The surface this antibody Fv covers lies mainly in the C-terminal part of its target, an ethanolamine utilization protein from Robinsoniella. It is built from strands, loops and a little helix, with charged side chains set among hydrophobic ones.

Target sequence: MDEKVLIEEVIRELKRKIGQDCMRNAAGRSAMVLGVLPEGEEKALKAAYQIIPFSEAESCDIYVLAQMPIKLMADLVLGIPSEPQAACILRALLEGKRVYLLESGLEYRRYKETAYKTLYHLYQEYEAAVQRFGIELISYTSEIAKENRIQPRPETEDYVDLSGLRLLRESDLIKVRGTGSITILLGQNTIITPLARDYISNHNMAVIRN

Starting binder: VH: QVQLQESGPGLVKPSETLSLTCTVSGFTNIYQSIHWVRQAPGKGLEWLGVINTLGSSDYNTPFTSRLTISVDTSKNQFSLKLSSVTAADTAVYYCARNVLFTLKHWGQGTLVTVSS VL: EIVLTQSPDFQSVTPKEKVTITCRASQSVKDNLHWYQQKPDQSPKLLIKHASTLQSGIPSRFSGSGSGTDFTLTINSLEAEDAATYYCQQSYSYLLTFGQGTKLEIK

The two are predicted to dock like this:
Amino acid sequence: MDEKVLIEEVIRELKRKIGQDCMRNAAGRSAMVLGVLPEGEEKALKAAYQIIPFSEAESCDIYVLAQMPIKLMADLVLGIPSEPQAACILRALLEGKRVYLLESGLEYRRYKETAYKTLYHLYQEYEAAVQRFGIELISYTSEIAKENRIQPRPETEDYVDLSGLRLLRESDLIKVRGTGSITILLGQNTIITPLARDYISNHNMAVIRN
Amino acid sequence: QVQLQESGPGLVKPSETLSLTCTVSGFTNIYQSIHWVRQAPGKGLEWLGVINTLGSSDYNTPFTSRLTISVDTSKNQFSLKLSSVTAADTAVYYCARNVLFTLKHWGQGTLVTVSS
Amino acid sequence: EIVLTQSPDFQSVTPKEKVTITCRASQSVKDNLHWYQQKPDQSPKLLIKHASTLQSGIPSRFSGSGSGTDFTLTINSLEAEDAATYYCQQSYSYLLTFGQGTKLEIK
């Protein structure tokens, strides 16, 4: 584990003590961040999620790995919970939770021009393996916000009410006229077709389920 | 203030089509959904279906073959047609506007009697 | 289909007493359970939304609690005007359902 990541975990733990009880009651969906997010990426994630600092005792709706040190990657590939972060991520994967990894956090890639080729290829195989275990590789945290956005219930009627539909299709969305940020209400069990999901993402629409 | 008004004939003969209109006014959000709910005399509330202003609708299962809900957005009118009616369809019919997953605004209701 | 079962079906209550009405869902609806009051010859009126949030303009003697499958409507000090039928309704599913109703009368 990167020493810089360890230092930021201590800082994050202190911030957690201050805000945990209040934030859990106010938030929709929660995201645990492991490591330090690059500049600007925290803002994008906060737009859709309450960020919870790393904690062995906490459970969140999604997990975001800002860094993947060589040790952590090897532990995950072998299924070994040798340190708290590895245990946390393995538990999240075993529980079927969404786990995201920022591509910029892959430590081994920094050695592409200097590492022996066979060792570099081993870590490429490890990267593929963690993805097969369910870790989703992303370039930006905004990719998460577009797909799994969580928002508190709106206090105004500034939304498109589609809450009575059994199935949401792209054709249901095409007639919506643009008015800046568009929020759609759906029932909890409304099925979203792949084309409708793509349309929502491409038009930066927010979805609120009850 | 948002207002909903049901209108239509109070008496319908068996086997004919019951036809009602709900007119909605005083709203600020044009992307709304209107639900139809009925109540037989002395009985509970029965949800019939929903339509949104984009024209998409869904119906309660027992009514899928007989019920049509439609919208005329130029008039803010939502229509209900129930075909092949029987005495069992005698009820007060309400339209209701959904706000944040609740039926907040209700019309006054209109009694429809199915009798020969 | 999510079935909502209210208890009791009918209750006769002395003024100023506390009234409790329950609603049980056949599966979890989280907090997507709402309460309506219907007085004779009137439309239903929203009292409580999302299990416990009192609708604007509703007297504070009304309160709601519960989550998942078990919900309660409480009237802390019954008044004569509270004689009505009370319905729970869920919006968790696209297929909305109501409870069978609880008729409340004043002794």
């Amino acid at each position: 584990m990167d020493e810089k990541v360890l230092i930021e975990e201590v800082i994050r733990e202190l911030k957690r003590k201050i805000g945990q009880d209040c934030m859990r009651n106010a938030a929709g969906r929660s995201a645990m961040v492991l490591g330090v997010l690059p500049e600007g990426e925290e803002k994008a994630l906060k737009a859709a999620y309450q960020i919870i600092p790393f904690s062995e005792a906490e459970s969140c709706d999604i997990y975001v790995l800002a860094q993947m040190p060589i040790k952590l990657m090897a532990d995950l590939v072998l299924g070994i919970p040798s340190e708290p972060q590895a245990a946390c991520i393995l538990r999240a994967l075993l529980e079927g939770k969404r786990v995201y990894l920022l591509e910029s956090g892959l430590e081994y890639r920094r050695y592409k021009e200097t590492a022996y080729k066979t060792l570099y290829h081993l870590y490429q195989e490890y990267e593929a393996a963690v993805q097969r275990f369910g870790i989703e590789l992303i370039s930006y945290t905004s990719e998460i916000a577009k797909e799994n956005r969580i928002q508190p219930r709106p206090e105004t009627e500034d939304y498109v009410d589609l809450s009575g539909l059994r199935l949401l299709r792209e054709s249901d969305l095409i007639k919506v006229r643009g008015t800046g940020s568009i929020t759609i209400l759906l029932g909890q069990n409304t099925i979203i077709t792949p084309l409708a999901r793509d349309y929502i993402s491409n038009h930066n629409m927010a979805v609120i389920r009850n | 203030q948002v207002q909903l008004q049901e209108s239509g004939p109070g008496l319908v003969k068996p086997s004919e089509t019951l036809s009602l209109t709900c007119t909605v006014s005083g709203f600020t959000n044009i992307y709304q959904s209107i639900h139809w709910v009925r109540q037989a005399p002395g009985k509970g509330l029965e949800w019939l279906g929903v339509i949104n202003t984009l024209g998409s609708s869904d119906y309660n299962t027992p009514f899928t073959s007989r019920l049509t809900i439609s919208v005329d957005t130029s008039k803010n009118q939502f229509s209900l047609k129930l075909s092949s009616v029987t005495a069992a369809d005698t009820a007060v019919y309400y339209c209701a506007r959904n706000v944040l997953f609740t039926l907040k605004h209700w019309g006054q209701g209109t009694l429809v009697t199915v009798s020969s | 289909e999510i079935v909502l079962t209210q208890s009791p079906d009918f209750q006769s209550v002395t003024p100023k007493e506390k009234v409790t009405i329950t609603c049980r869902a056949s599966q979890s609806v989280k907090d997507n359970l709402h309460w309506y009051q219907q007085k004779p010859d009137q439309s239903p009126k929203l009292l409580i939304k999302h299990a416990s949030t009192l609708q604007s303009g509703i007297p504070s003697r009304f309160s709601g609690s519960g989550s998942g499958t078990d919900f309660t409507l409480t009237i802390n000090s019954l008044e004569a005007e509270d004689a009505a039928t009370y319905y729970c309704q869920q919006s968790y599913s696209y297929l909305l359902t109501f409870g069978q109703g609880t008729k409340l009368e004043i002794k």

All structures and binding outcomes here are predicted by computation, not measured in a laboratory. Binder residues are marked HC (heavy chain) or LC (light chain), and unmarked residues are the target's. Numbering is sequential along each chain. Each step mutates the template, the best design so far, and is compared with it.

## Step 1

Would a variant with HC I30N and LC Y94F lose grip on the target? No, its predicted grip tightens, and both mutations enter the template. HC position 30 makes no steady contact before or after. In CDR-L3, LC Phe94 still rests against Arg166 but gives up the contacts with Asn189. Elsewhere, LC Lys30 gains a salt bridge to Asp61. Neither mutation can be credited alone.

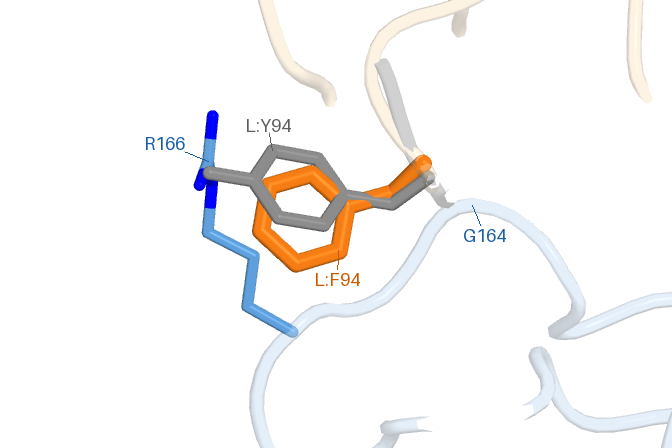
LC Y94F beside Gly164 and Arg166, with the old side chain gray, the new one orange and target residues blue. The close-ups each come from a single predicted structure, whose polar contacts are dashed; the description keeps to bonds found in a majority of the models.

## Step 2

Is HC S33L an improvement over the template? No, it is a large predicted setback. HC Ser33 in CDR-H1 hydrogen-bonds to Asp161, and the leucine variant yields no reliable pose. A bulkier side chain with no hydroxyl probably suits that carboxylate poorly.

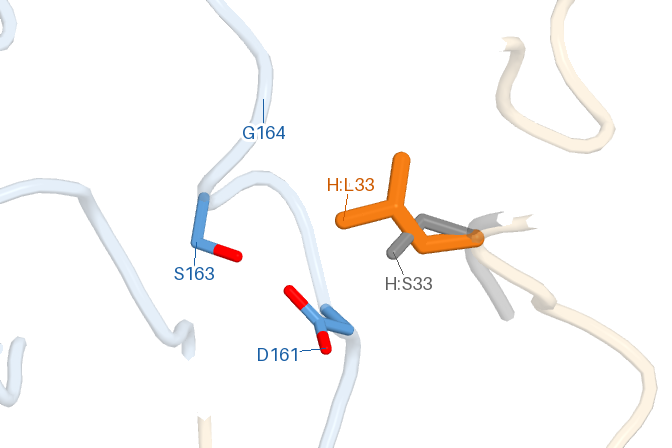
HC S33L with target Asp161, Ser163 and Gly164.

## Step 3

Is HC F101M worse at binding than the template? Yes, it is predicted to be far worse. HC Phe101 in CDR-H3 nestles against Ser163, Leu185, Arg209 and Asn210. With methionine, the binder cannot be placed with confidence, suggesting that a flexible hydrophobic chain cannot stand in for the flat ring.

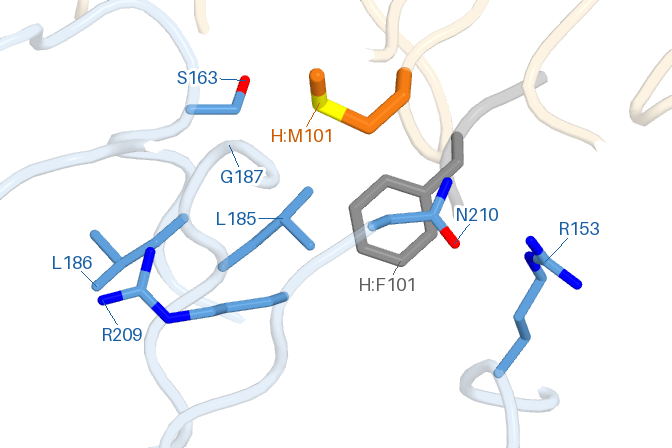
HC F101M with target Ser163, Leu185, Arg209 and Asn210.

## Step 4

Do HC N98H and LC D31S improve binding? No, they make predicted binding much worse. In the template, HC Asn98 in CDR-H3 hydrogen-bonds to Asp161, and LC Asp31 in CDR-L1 forms a salt bridge with Arg153. No dependable pose emerges once both are replaced, and either mutation could be responsible.

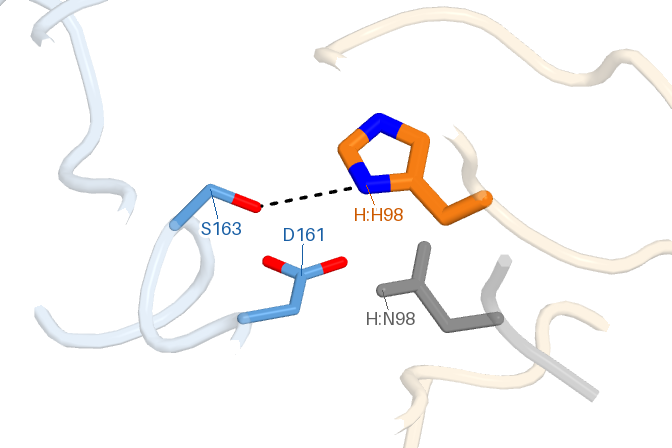
HC N98H with target Asp161 and Ser163.

## Step 5

Can you tell whether HC F101L damages the interface? Yes, binding is expected to suffer badly. The ring that lies against Leu185 and its neighbors is gone, and the variant has no trustworthy pose. Leucine is hydrophobic too, so shape and size appear to matter here.

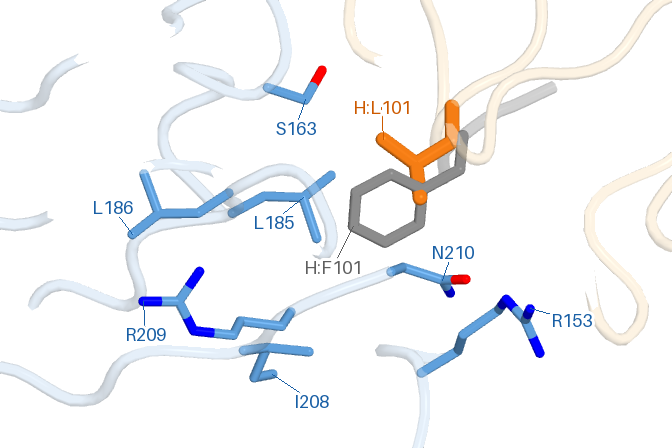
HC F101L with target Leu185, Ile208, Arg209 and Asn210.

## Step 6

If HC N98I and LC S91R were made together, would the binder lose grip? Yes, its modelled grip loosens. HC Ile98 cannot keep the hydrogen bond to Asp161 and only grazes it and Tyr159. In CDR-L3, LC Arg91 keeps a backbone hydrogen bond to Asn210, but the side-chain bond moves from Asn210 to Ser163. The two effects cannot be separated.

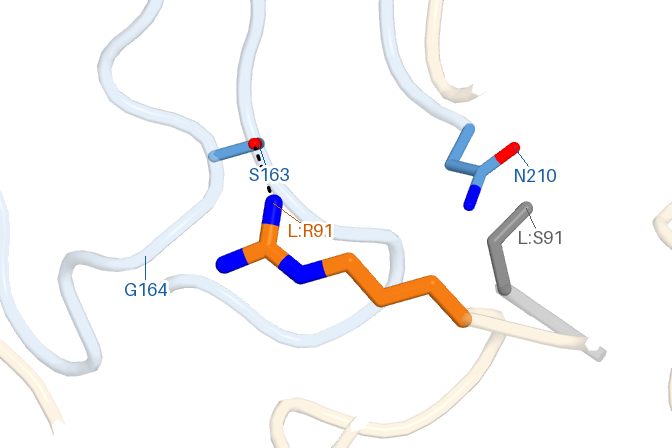
LC S91R with target Ser163, Gly164 and Asn210.

## Step 7

Is HC F101R an improvement over the template? No, it is predicted to set binding back. Arginine hydrogen-bonds to the backbones of Ser163 and Asn210 but gives up the ring's packing against Leu185 and Arg209. The new polar bonds apparently do not repay that loss.

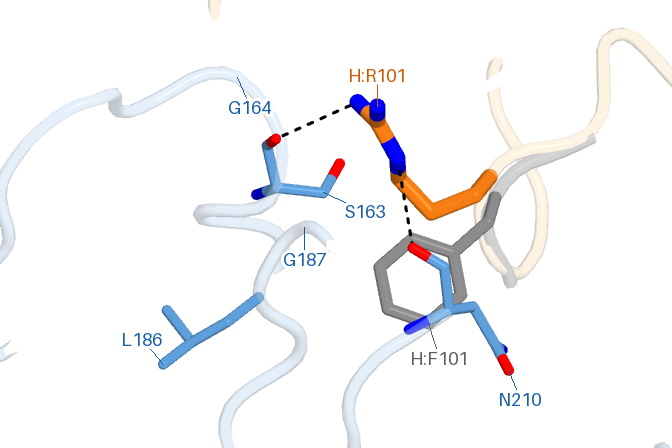
HC F101R with target Ser163, Gly187 and Asn210.

## Step 8

Does HC L54A bind less well than the template? Yes, it is computed to be worse. HC Leu54 in CDR-H2 leans on Lys175 in a target helix, which alanine scarcely reaches. Nearby packing against Leu165 and Arg166 also goes. Leucine's length probably helps cover the lysine's hydrocarbon stem.

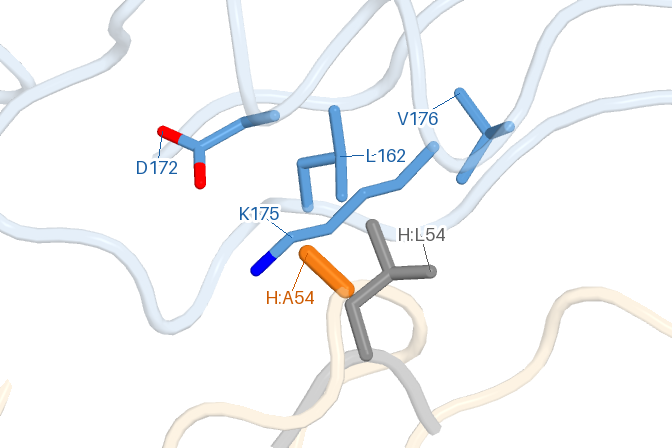
HC L54A with target Leu162, Asp172, Lys175 and Val176.

## Step 9

Does LC H50Y improve binding? No, the prediction is roughly neutral, so the template keeps histidine. Both rings lie against Arg153 from CDR-L2, though tyrosine loses the hydrogen bond to it. That bond may matter little, or new HC packing against Leu162 and Leu186 may offset it.

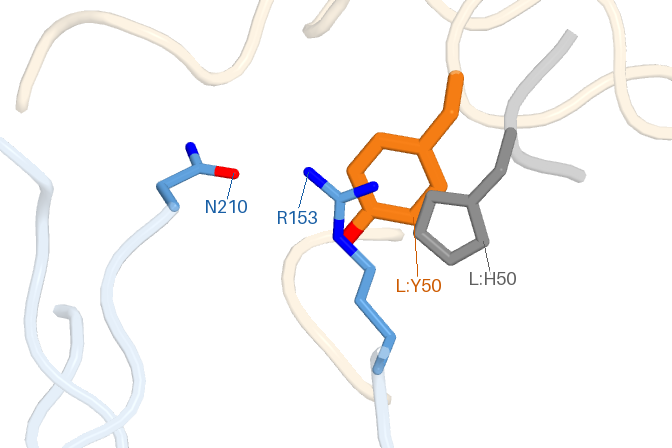
LC H50Y with target Arg153 and Asn210.

## Step 10

Can you tell whether LC K30S damages the interface? It does not: predicted binding benefits greatly, and the mutation joins the template. LC Lys30 in CDR-L1 pairs with Asp61 but also sits near the positive Arg24. Serine instead hydrogen-bonds to the backbone of Gly28, while LC Asp31 gains salt bridges to Arg29 and Arg149. Removing a positive charge likely lets this loop settle against an arginine-rich patch.

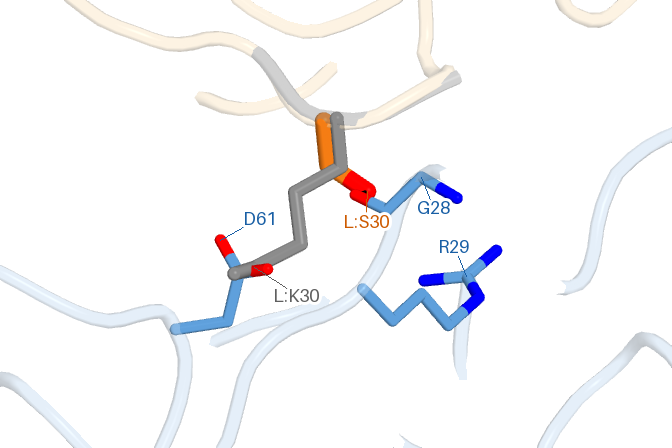
LC K30S with target Gly28, Arg29 and Asp61.

## Step 11

Would the LC F94L variant lose grip on the target? Yes, its grip is predicted to loosen. LC Phe94 now spans Gly164, Leu165, Arg166, Asn189 and Thr190, whereas leucine reaches only Gly164 and Arg166. A broad ring seems better at bridging these target loops.

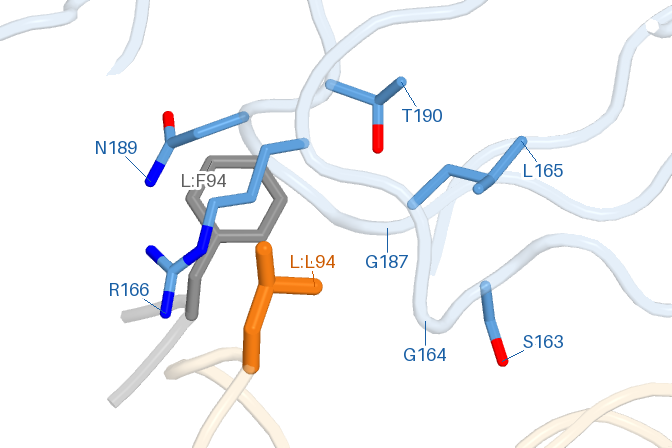
LC F94L with target Gly164, Arg166, Asn189 and Thr190.

## Step 12

Is HC F101W with LC L54W an improvement over the template? No, computed binding falls back. HC Trp101 retains much of the packing but exchanges Arg149 and Ser163 for Arg153, and CDR-L1 loses its links to Gly28, Arg29 and Arg149. LC position 54 has no steady contact either way. The larger ring at HC 101 is the likelier cause, though it is not tested alone.

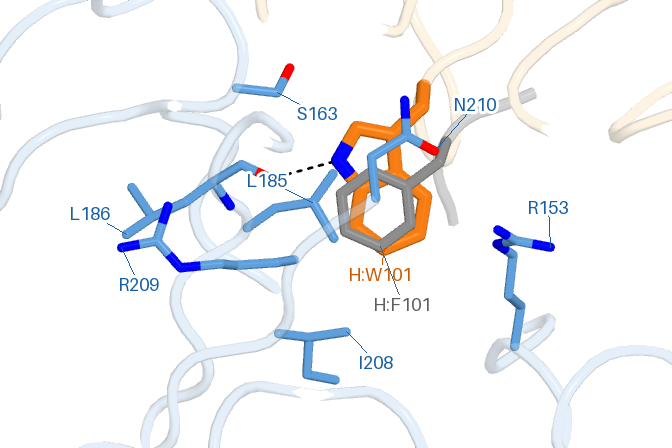
HC F101W with target Arg153, Leu185, Ile208 and Asn210.

## Step 13

Is HC N52R worse at binding than the template? Yes, far worse in the prediction. HC Asn52 in CDR-H2 only brushes Asp161, Leu162 and Leu165. Arginine forms a salt bridge with Asp161, but the binder shifts and CDR-H1 loses contacts with Tyr159, Val176 and Arg177. There is probably too little room for so long a side chain.

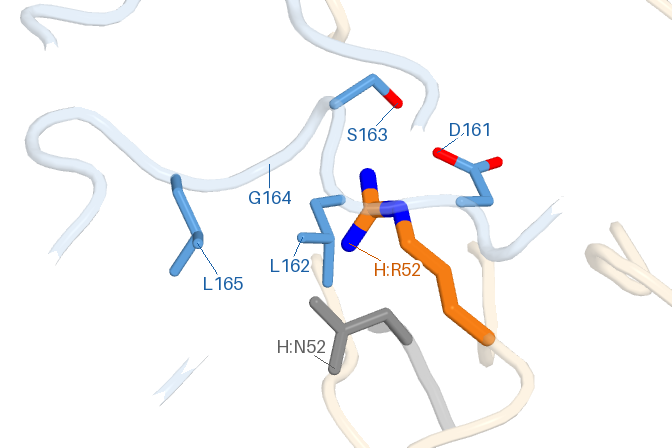
HC N52R with target Asp161, Leu162 and Leu165.

## Step 14

Do LC S91I and LC Y92M improve binding? No, they make modelled binding worse. LC Ile91 replaces a side-chain hydrogen bond to Asn210 with packing. LC Met92 still touches Gln188 but loses tyrosine's hydrogen bond and packing with Asp61. Either missing hydroxyl could contribute.

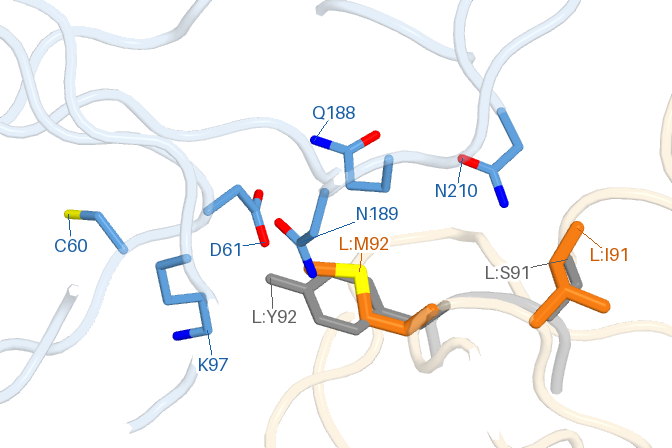
LC S91I and LC Y92M with target Asp61, Gln188 and Asn210.

## Step 15

Would you say LC N32K damages the interface? Yes, binding is expected to suffer greatly. Lysine keeps asparagine's packing against Asn210 and adds a hydrogen bond to its backbone, but the binder moves and CDR-L1 loses its links to Gly28 and Arg29. A long, positive side chain plausibly fits poorly near these arginines.

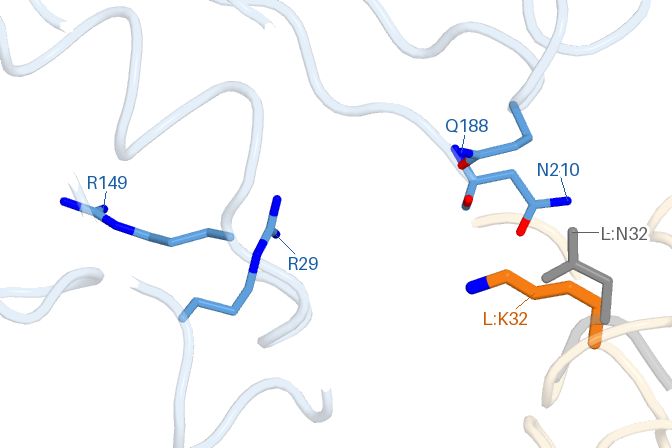
LC N32K with target Arg29, Arg149 and Asn210.

## Step 16

If HC T53S and HC N98R were made together, would the binder lose grip? Yes, its computed grip loosens. HC Ser53 touches Val160 and hydrogen-bonds to the Asp161 backbone, where threonine makes no steady contact. HC Arg98 loses asparagine's hydrogen bonds to Asp161 and Ser163, and CDR-H1's bonds to Asp161 also go. Disrupting that network may outweigh the gains, though neither mutation is isolated.

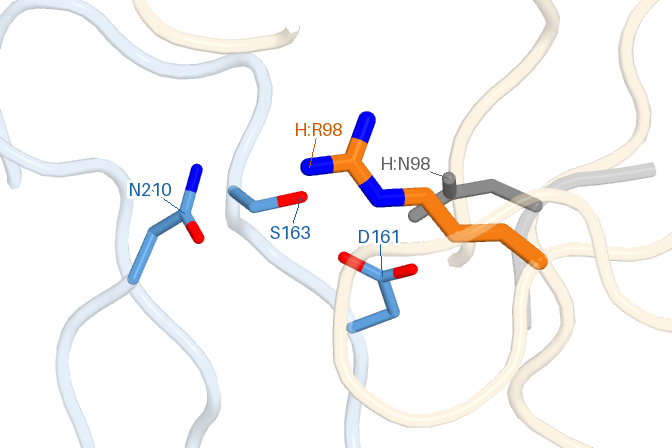
HC N98R with target Asp161, Ser163 and Asn210.

## What this target wants

The top-ranked design is the variant from step 10, carrying HC I30N, LC Y94F and LC K30S. It is predicted to bind far better than the start, with moderate confidence in its modelled interface.

Final binder: VH: QVQLQESGPGLVKPSETLSLTCTVSGFTNNYQSIHWVRQAPGKGLEWLGVINTLGSSDYNTPFTSRLTISVDTSKNQFSLKLSSVTAADTAVYYCARNVLFTLKHWGQGTLVTVSS VL: EIVLTQSPDFQSVTPKEKVTITCRASQSVSDNLHWYQQKPDQSPKLLIKHASTLQSGIPSRFSGSGSGTDFTLTINSLEAEDAATYYCQQSYSFLLTFGQGTKLEIK

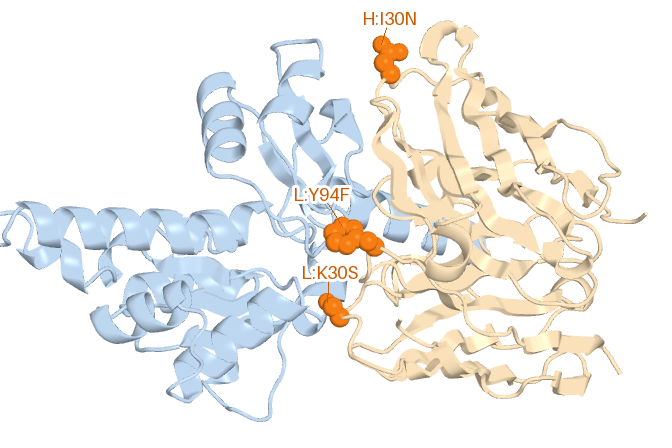
The whole final complex, with the target pale blue, the binder pale orange and side chains that differ from the start as orange spheres.

The predictions favor compact polar side chains around Asp161, with HC Ser33 and HC Asn98 supplying hydrogen bonds, although HC 98 is only ever changed alongside another position. For packing, they favor phenylalanine at HC 101 against Leu185 and the target's C-terminal residues, an aromatic ring at LC 94 beside Arg166, and leucine over alanine at HC 54 against Lys175. Near the target's arginines they prefer a small, neutral LC Ser30 beside the acidic LC Asp31, and they appear to reward the hydroxyls of LC Ser91 and LC Tyr92.

They disfavor lysine at LC 30 or LC 32, bulky replacements around Asp161, and non-aromatic substitutes at HC 101. Even a new salt bridge or hydrogen bond is a poor predicted trade when it comes with a shifted binder and lost contacts elsewhere.